# A nanobody against proteasome assembly chaperone 3

The target is proteasome assembly chaperone 3 from Nitrososphaeria, possibly a single domain of it.

Target sequence: MLIEKEFTVASRSFRLRLLKYANGCVLSLSEGSEDRLAGLHLTLKQEKNLTSTTIIPDRYGEVLLEILGQILANHISGILITTLYLRSTLSSEEVSQILNNLNSILSGPTKS

Starting nanobody, numbered sequentially along the chain: QVQLVESGGGLVQAGDSLRLSCAASGRTSRLSKMGWFRQAPGKERERVASIFWEYGYKDYADSVKGRFTISRDNAKRTLYLQMNTLKPEDTAVYYCAASERGTQLYWGQGTQVTVSS

This is the structural model for those sequences.
Amino acid sequence: MLIEKEFTVASRSFRLRLLKYANGCVLSLSEGSEDRLAGLHLTLKQEKNLTSTTIIPDRYGEVLLEILGQILANHISGILITTLYLRSTLSSEEVSQILNNLNSILSGPTKS
Amino acid sequence: QVQLVESGGGLVQAGDSLRLSCAASGRTSRLSKMGWFRQAPGKERERVASIFWEYGYKDYADSVKGRFTISRDNAKRTLYLQMNTLKPEDTAVYYCAASERGTQLYWGQGTQVTVSS
Repeated sequence: MLIEKEFTVASRSFRLRLLKYANGCVLSLSEGSEDRLAGLHLTLKQEKNLTSTTIIPDRYGEVLLEILGQILANHISGILITTLYLRSTLSSEEVSQILNNLNSILSGPTKS
Repeated sequence: QVQLVESGGGLVQAGDSLRLSCAASGRTSRLSKMGWFRQAPGKERERVASIFWEYGYKDYADSVKGRFTISRDNAKRTLYLQMNTLKPEDTAVYYCAASERGTQLYWGQGTQVTVSS
């Protein structure tokens, strides 16, 4: 139901939390030791139809917020809610590592 | 405003390859994502592939994974779709689409791809 993963990229620490529901999920990405909400994105996935919108934009992770929703939609149908909090902008390497960790929690124990 | 112009469609045989191009012009600085959609006769338009402009993250529909490759030319603001191992079920009008951060979508006029058996 709830999957968590903590990881560090260079000197920045992150925490992913994925709460699965029968009809969707809530994903959060928080930087640092405290969980915080900032950007908010909604994705609606039903069969072949995908609709999404950013409800609360984030100056540091606006594009990442959309990417997270897209990745969720490849694995989970329904109402997909994504939120994130970042202390500063991300490098391409940091984005890559965040996405690797998300794919790990989406493909690991739930694949089977 | 953003204008999208597709090219590269045509008639090919099953197993052939084809490369589609989409040139983006106008105020492209706010674009965050581009992609390809397709619509076969009598069917709803479906997403084929997308790429996020800033980070280069790529995503594909299951039906085309391993056969199609999306890419871009940063200097020319041009999006490509390399379609390999084409099947008759890939027959459709292919549309280029672009999104600004948030929700706004722009569409091209479409290019016909026909795959005969």

All structures and binding effects described here are computed predictions rather than measurements.

## CDR2 and the target's helices

The first mutant, E54K, is predicted to boost binding and becomes the working design. In CDR2, the old Glu54 and the new Lys54 both rest against the target's Val63. The new contacts appear in CDR3, where Arg101 gains backbone hydrogen bonds with the target's Thr54, and Gly102 gains one to the target's Ser52. Because Val63 lies near the acidic Glu62 and Glu66, replacing a negative charge with a positive one may help the nanobody settle onto this surface.

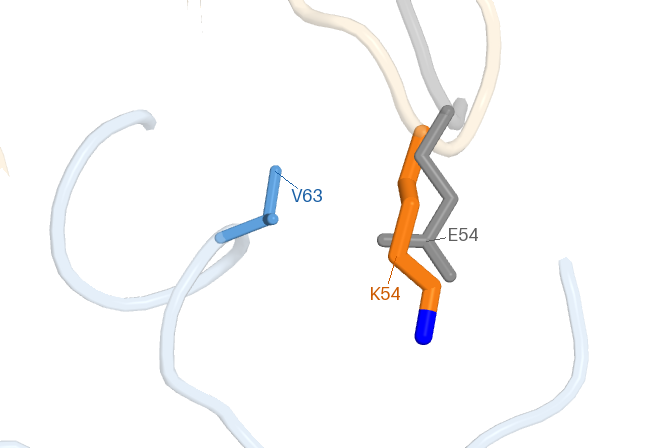
The E54K swap beside the target's Val63, with the old side chain gray, the new one orange and target residues blue. Dashes in these pictures mark polar contacts in a single prediction; the description keeps to bonds found in a majority of the models.

Y57L, also in CDR2, is predicted to diminish binding sharply. The binder's Tyr57 lies across a nonpolar patch formed by the target's Ile67, Ile71 and Leu99, and with leucine in its place the complex cannot be modelled reliably. Leucine is hydrophobic too, but it probably lacks the reach and broad face needed to cover all three. The working design keeps its tyrosine.

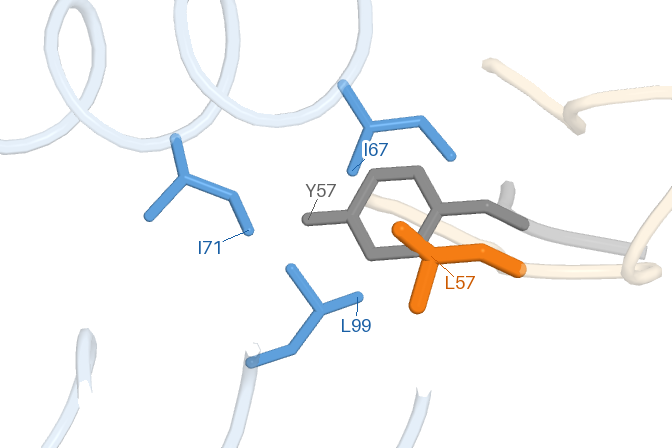
Y57L with the target's Ile67, Ile71 and Leu99.

## CDR3 and its surroundings

Q104Y is predicted to boost binding, and it joins E54K in the working design. Neither glutamine nor tyrosine at this CDR3 position touches the target consistently, so the contacts do not explain the gain. An effect on the shape of the loop is one possibility.

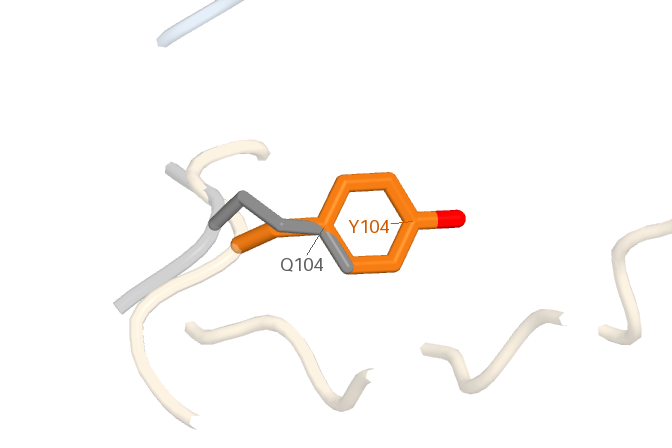
Q104Y, with no target residue close enough to be drawn.

With S99N, predicted binding is greatly diminished, and the swap is dropped. The binder's Ser99, in CDR3, only grazes the target's Glu66, yet the asparagine mutant has no dependable placement on the target. A residue that contributes little contact may still occupy a tight space, and the larger amide may not fit there.

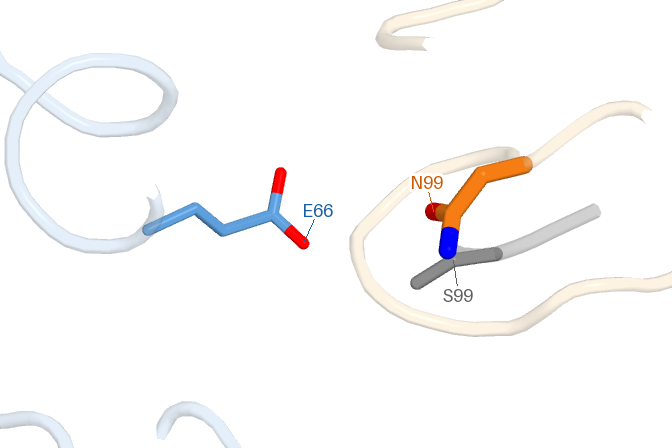
S99N near the target's Glu66.

The R101H mutant is also predicted to diminish binding by a wide margin. The binder's Arg101 forms a salt bridge with the target's Glu62, leans on its Pro57 and hydrogen-bonds through the backbone to its Thr54. Histidine, shorter and mostly uncharged, retains just a glancing contact with Glu62. The neighbors suffer as well: Gly102 loses its bond to the target's Ser52, and Thr103 its bond to the target's Thr53. Arginine, which stays, appears to help hold this whole stretch of CDR3 against a target strand.

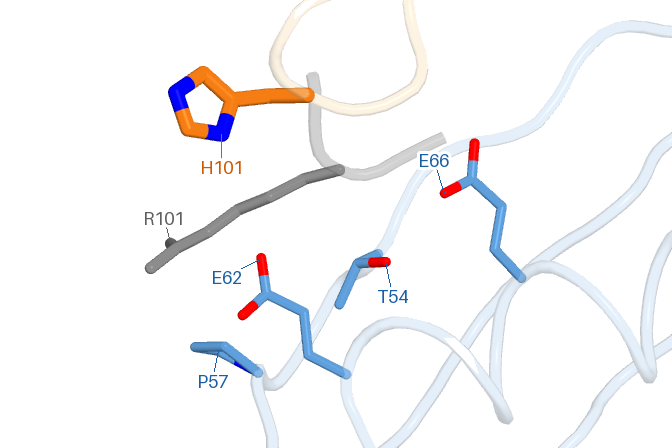
R101H with the target's Thr54, Pro57, Glu62 and Glu66.

## Around the target's Val63 and Glu66

In CDR1, S32D is predicted to diminish binding severely and is set aside. The binder's Ser32 makes a hydrogen bond to the target's Glu66, whereas the aspartate mutant yields no trustworthy model of the complex. The likely reason is that a hydroxyl can donate a hydrogen bond to a carboxylate, while a second carboxylate repels it.

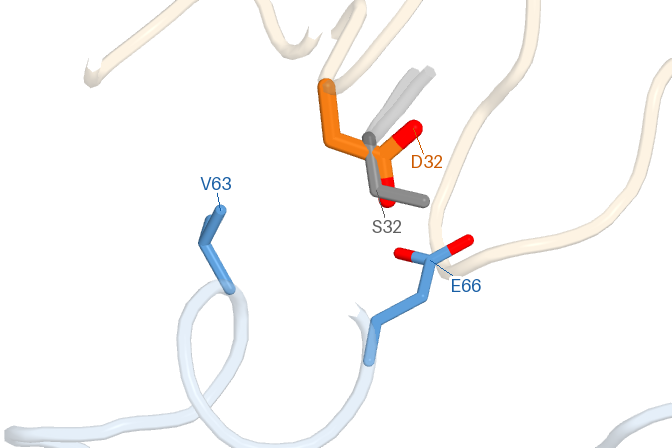
S32D beside the target's Val63 and Glu66.

Back in CDR2, Y55R greatly diminishes predicted binding. The binder's Tyr55 nestles against the target's Val63, Ser92 and Val95, and with arginine it becomes unclear how the nanobody would sit. This mostly nonpolar site presumably suits an aromatic ring better than a charged group that is costly to remove from water. Tyr55 is retained.

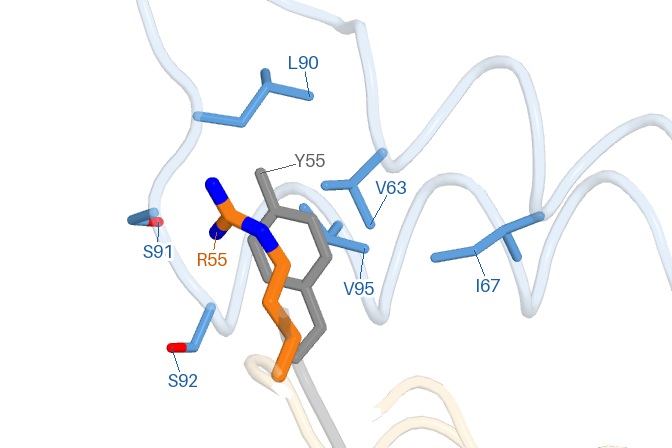
Y55R among the target's Val63, Ile67, Leu90, Ser91, Ser92 and Val95.

A large predicted loss also follows G102L, which is not kept. Gly102 in CDR3 uses its backbone to hydrogen-bond to both Ser52 and Glu66 of the target, linking a strand to a helix. No convincing binding arrangement emerges for the leucine mutant. Glycine allows close approach and unusual backbone angles, and a bulky side chain could take away either advantage.

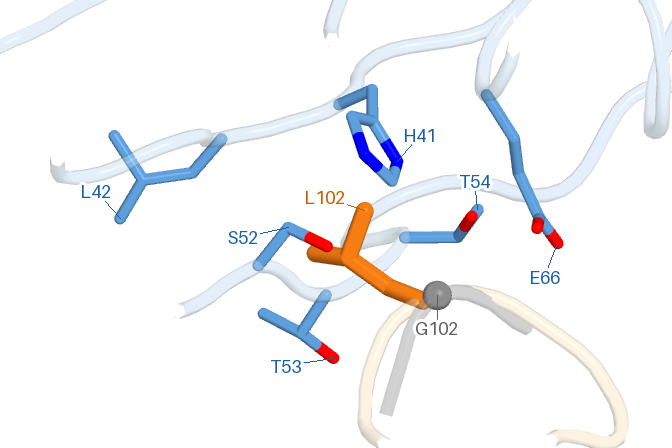
G102L laid onto the earlier design's pose, with the target's His41, Ser52, Thr53, Thr54 and Glu66.

## The nonpolar patch and the strand

Y57M is predicted to diminish binding markedly, so tyrosine stays. Of the three target residues that Tyr57 covers, methionine reaches only Ile67, giving up Ile71 and Leu99. The binder's Tyr55 gains contact with Ile67 but leaves the target's Ser92, its Phe52 leaves Val63, and its framework residue Glu44 loses a hydrogen bond to the target's Asn49. As with leucine, hydrophobicity alone seems a poor substitute for a wide, rigid ring.

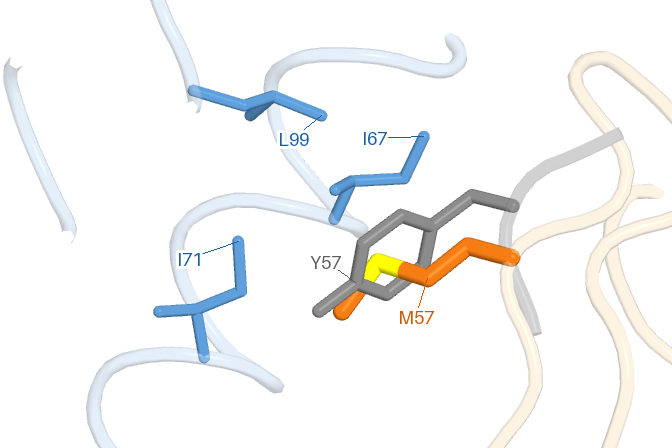
Y57M with the target's Ile67, Ile71 and Leu99.

The conservative CDR3 swap T103S is predicted to diminish binding and is discarded. Thr103 hydrogen-bonds to the target's Thr53 and to the backbone of its Ser52, while serine merely brushes Ser52. The binder's Lys33 gains a salt bridge with Glu66, but Ser32 loses its bond to that residue, and Arg101 and Gly102 each lose a backbone bond to the strand. Both side chains carry a hydroxyl, so threonine's methyl group probably helps hold it in a useful orientation.

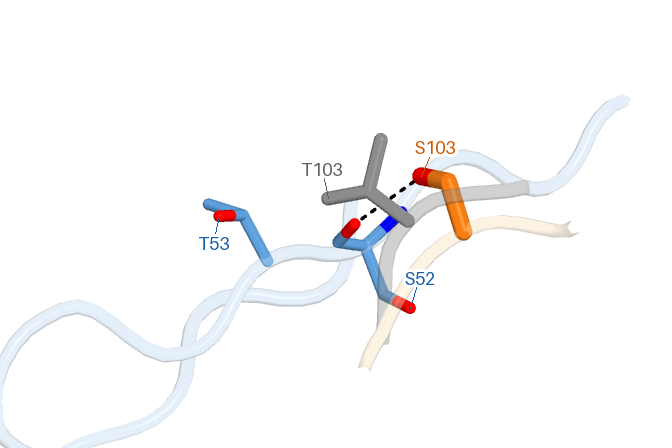
T103S beside the target's Ser52 and Thr53.

For F52N, the prediction is strongly diminished binding. The binder's Phe52, in CDR2, spans four residues along one target helix: Val63, Glu66, Ile67 and Gln70. With asparagine, the model gives no reliable position for the nanobody. A small polar amide is unlikely to replace so much buried nonpolar surface, and phenylalanine remains.

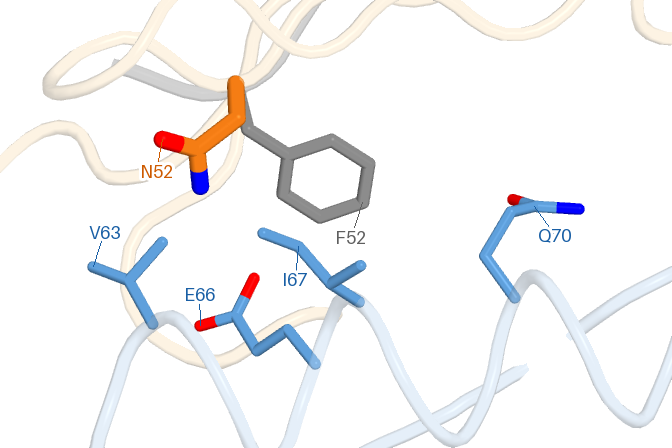
F52N laid onto the earlier design's pose, with the target's Val63, Glu66, Ile67 and Gln70.

## The binder's serines near Glu66

S99H is predicted to diminish binding steeply and is not adopted. Serine's faint contact with the target's Glu66 disappears, and histidine makes no lasting contact of its own. The binder's Lys33 picks up a hydrogen bond to the target's Gln70, but Glu44 loses Asn49, Phe52 loses Val63, and Arg101 loses its backbone pairing with the target's Thr54. Such scattered changes suggest that extra bulk here shifts the nanobody, in keeping with the asparagine result.

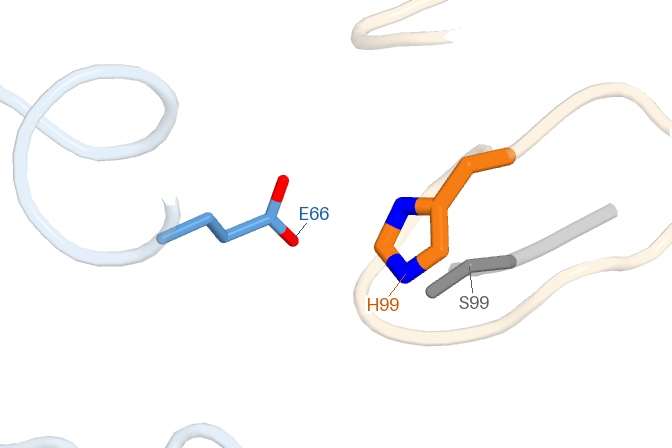
S99H near the target's Glu66.

S32A diminishes predicted binding, though less than aspartate does, and serine is kept. Alanine cannot make the hydrogen bond to the target's Glu66 and has no stable contact in its place. The binder's Phe52 also leaves Val63, while Arg101 loses both its backbone pairing with the target's Thr54 and its contact with the target's Pro57. Together, the two swaps at position 32 suggest that the hydroxyl is useful and that a negative charge adds a further penalty.

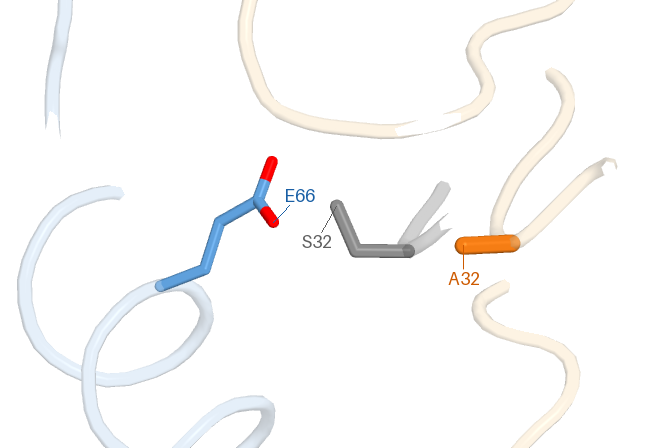
S32A beside the target's Glu66.

The same substitution in CDR3, S99A, is predicted to boost binding and enters the working design alongside E54K and Q104Y. Alanine gives up serine's marginal touch on the target's Glu66 and adds no persistent contact, so the contacts alone do not account for the gain. Size offers a plausible reading, since both larger residues tried here fare much worse. Unlike Ser32, Ser99 has no hydrogen bond to the target to lose.

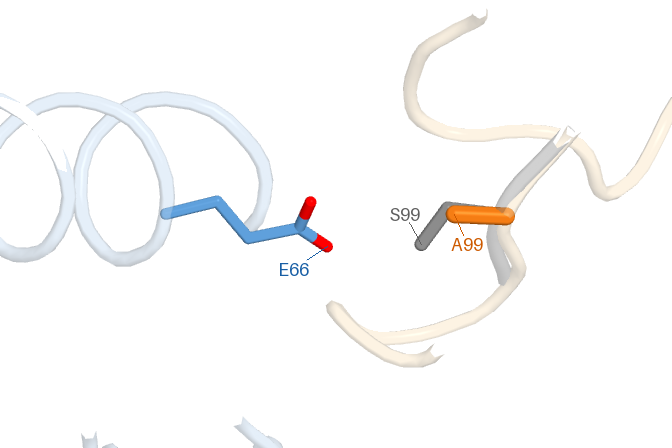
S99A near the target's Glu66.

## Along CDR2

Y57P is predicted to diminish binding heavily and is rejected. Like methionine, proline touches the target's Ile67 but misses Ile71 and Leu99, and it also constrains the backbone. The binder's Lys33 gains a salt bridge and packing with Glu66, plus a hydrogen bond to Gln70. Meanwhile Lys54 leaves Val63, and the framework residues Glu44 and Glu46 lose their links to the target's Asn49 and Lys48. The new polar contacts apparently cannot make up for these losses.

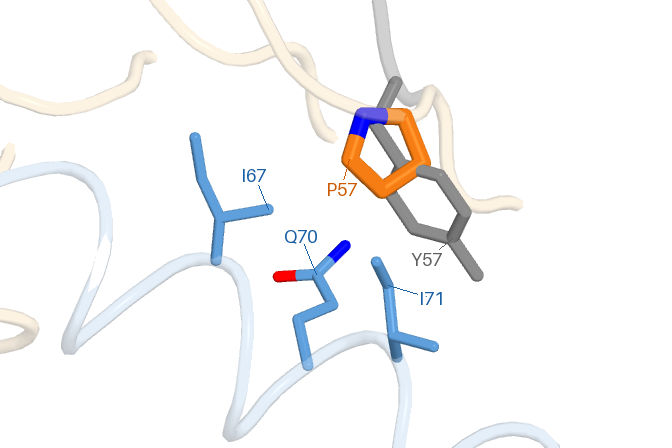
Y57P with the target's Ile67, Gln70 and Ile71, the old binder laid onto the new pose.

With K54Y, predicted binding is again much diminished, and lysine stays. The binder's Lys54 rests on the target's Val63, but the tyrosine mutant cannot be placed with any certainty. Lysine thus outperforms both glutamate and tyrosine, which suggests that this position benefits from a flexible, positively charged side chain near the acidic part of the helix.

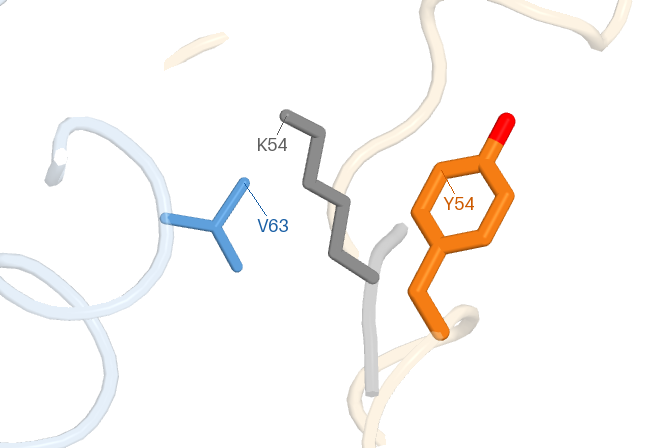
K54Y beside the target's Val63.

D59P is predicted to diminish binding substantially and is left out. The binder's Asp59 lies against the target's Gln70 and hydrogen-bonds to its Asn74. Proline keeps the Gln70 contact, but its side chain cannot form the hydrogen bond. Nearby, Tyr57 gains contact with Gln70 and loses the target's Leu99. The missing bond and proline's effect on the backbone may both contribute, and this mutant cannot separate them.

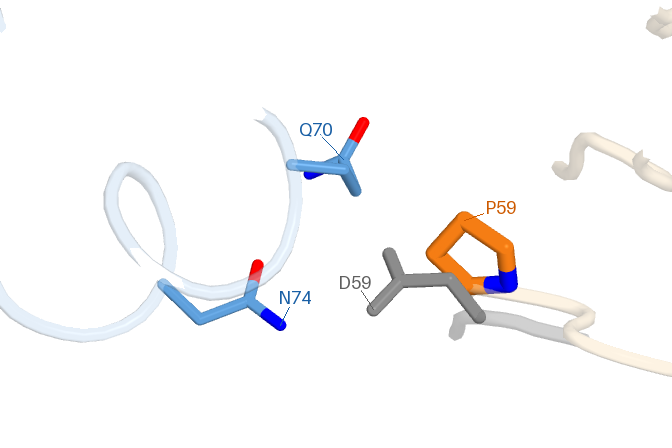
D59P with the target's Gln70 and Asn74.

## The complete interface

The best design overall is E54K/Q104Y/S99A. It is predicted to bind far better than the starting nanobody, and its interface is modelled with confidence.

Final sequence: QVQLVESGGGLVQAGDSLRLSCAASGRTSRLSKMGWFRQAPGKERERVASIFWKYGYKDYADSVKGRFTISRDNAKRTLYLQMNTLKPEDTAVYYCAAAERGTYLYWGQGTQVTVSS

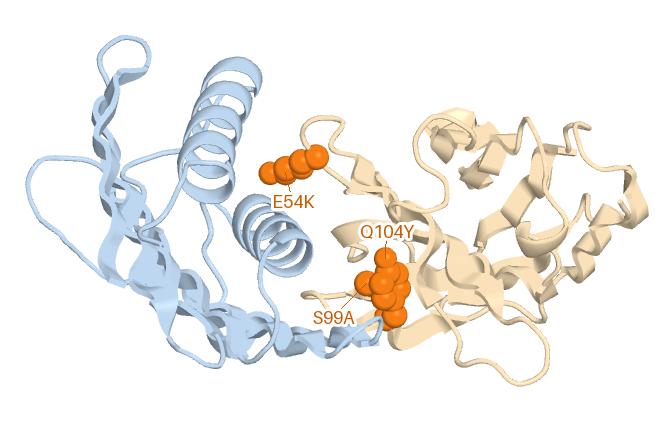
The whole final complex, with the target pale blue, the binder pale orange and the side chains that differ from the start as orange spheres.

On the target's helices, the predictions favor aromatic side chains from CDR2: Phe52 over Val63, Glu66, Ile67 and Gln70, Tyr55 on Val63 and Val95, and Tyr57 across Ile67, Ile71 and Leu99. Around these rings they favor a hydroxyl at binder position 32 for Glu66, lysine at 54 beside Val63, and aspartate at 59 for Asn74. The framework's Glu44 and Glu46 also meet the target's Asn49 and Lys48, although neither is tested by a swap.

Along the target's strand, the predictions favor Arg101, Gly102 and Thr103 in CDR3, which hydrogen-bond to the target's Ser52 and Thr54, largely through backbone atoms. Alanine at binder position 99 and tyrosine at 104 are preferred even without steady target contacts.

The changes to avoid, on these predictions, are replacing the CDR2 rings with smaller or charged side chains, placing acids at binder positions 32 or 54, adding bulk at 54, 99 or 102, trimming the side chains at 32, 101 or 103, and introducing proline at 57 or 59.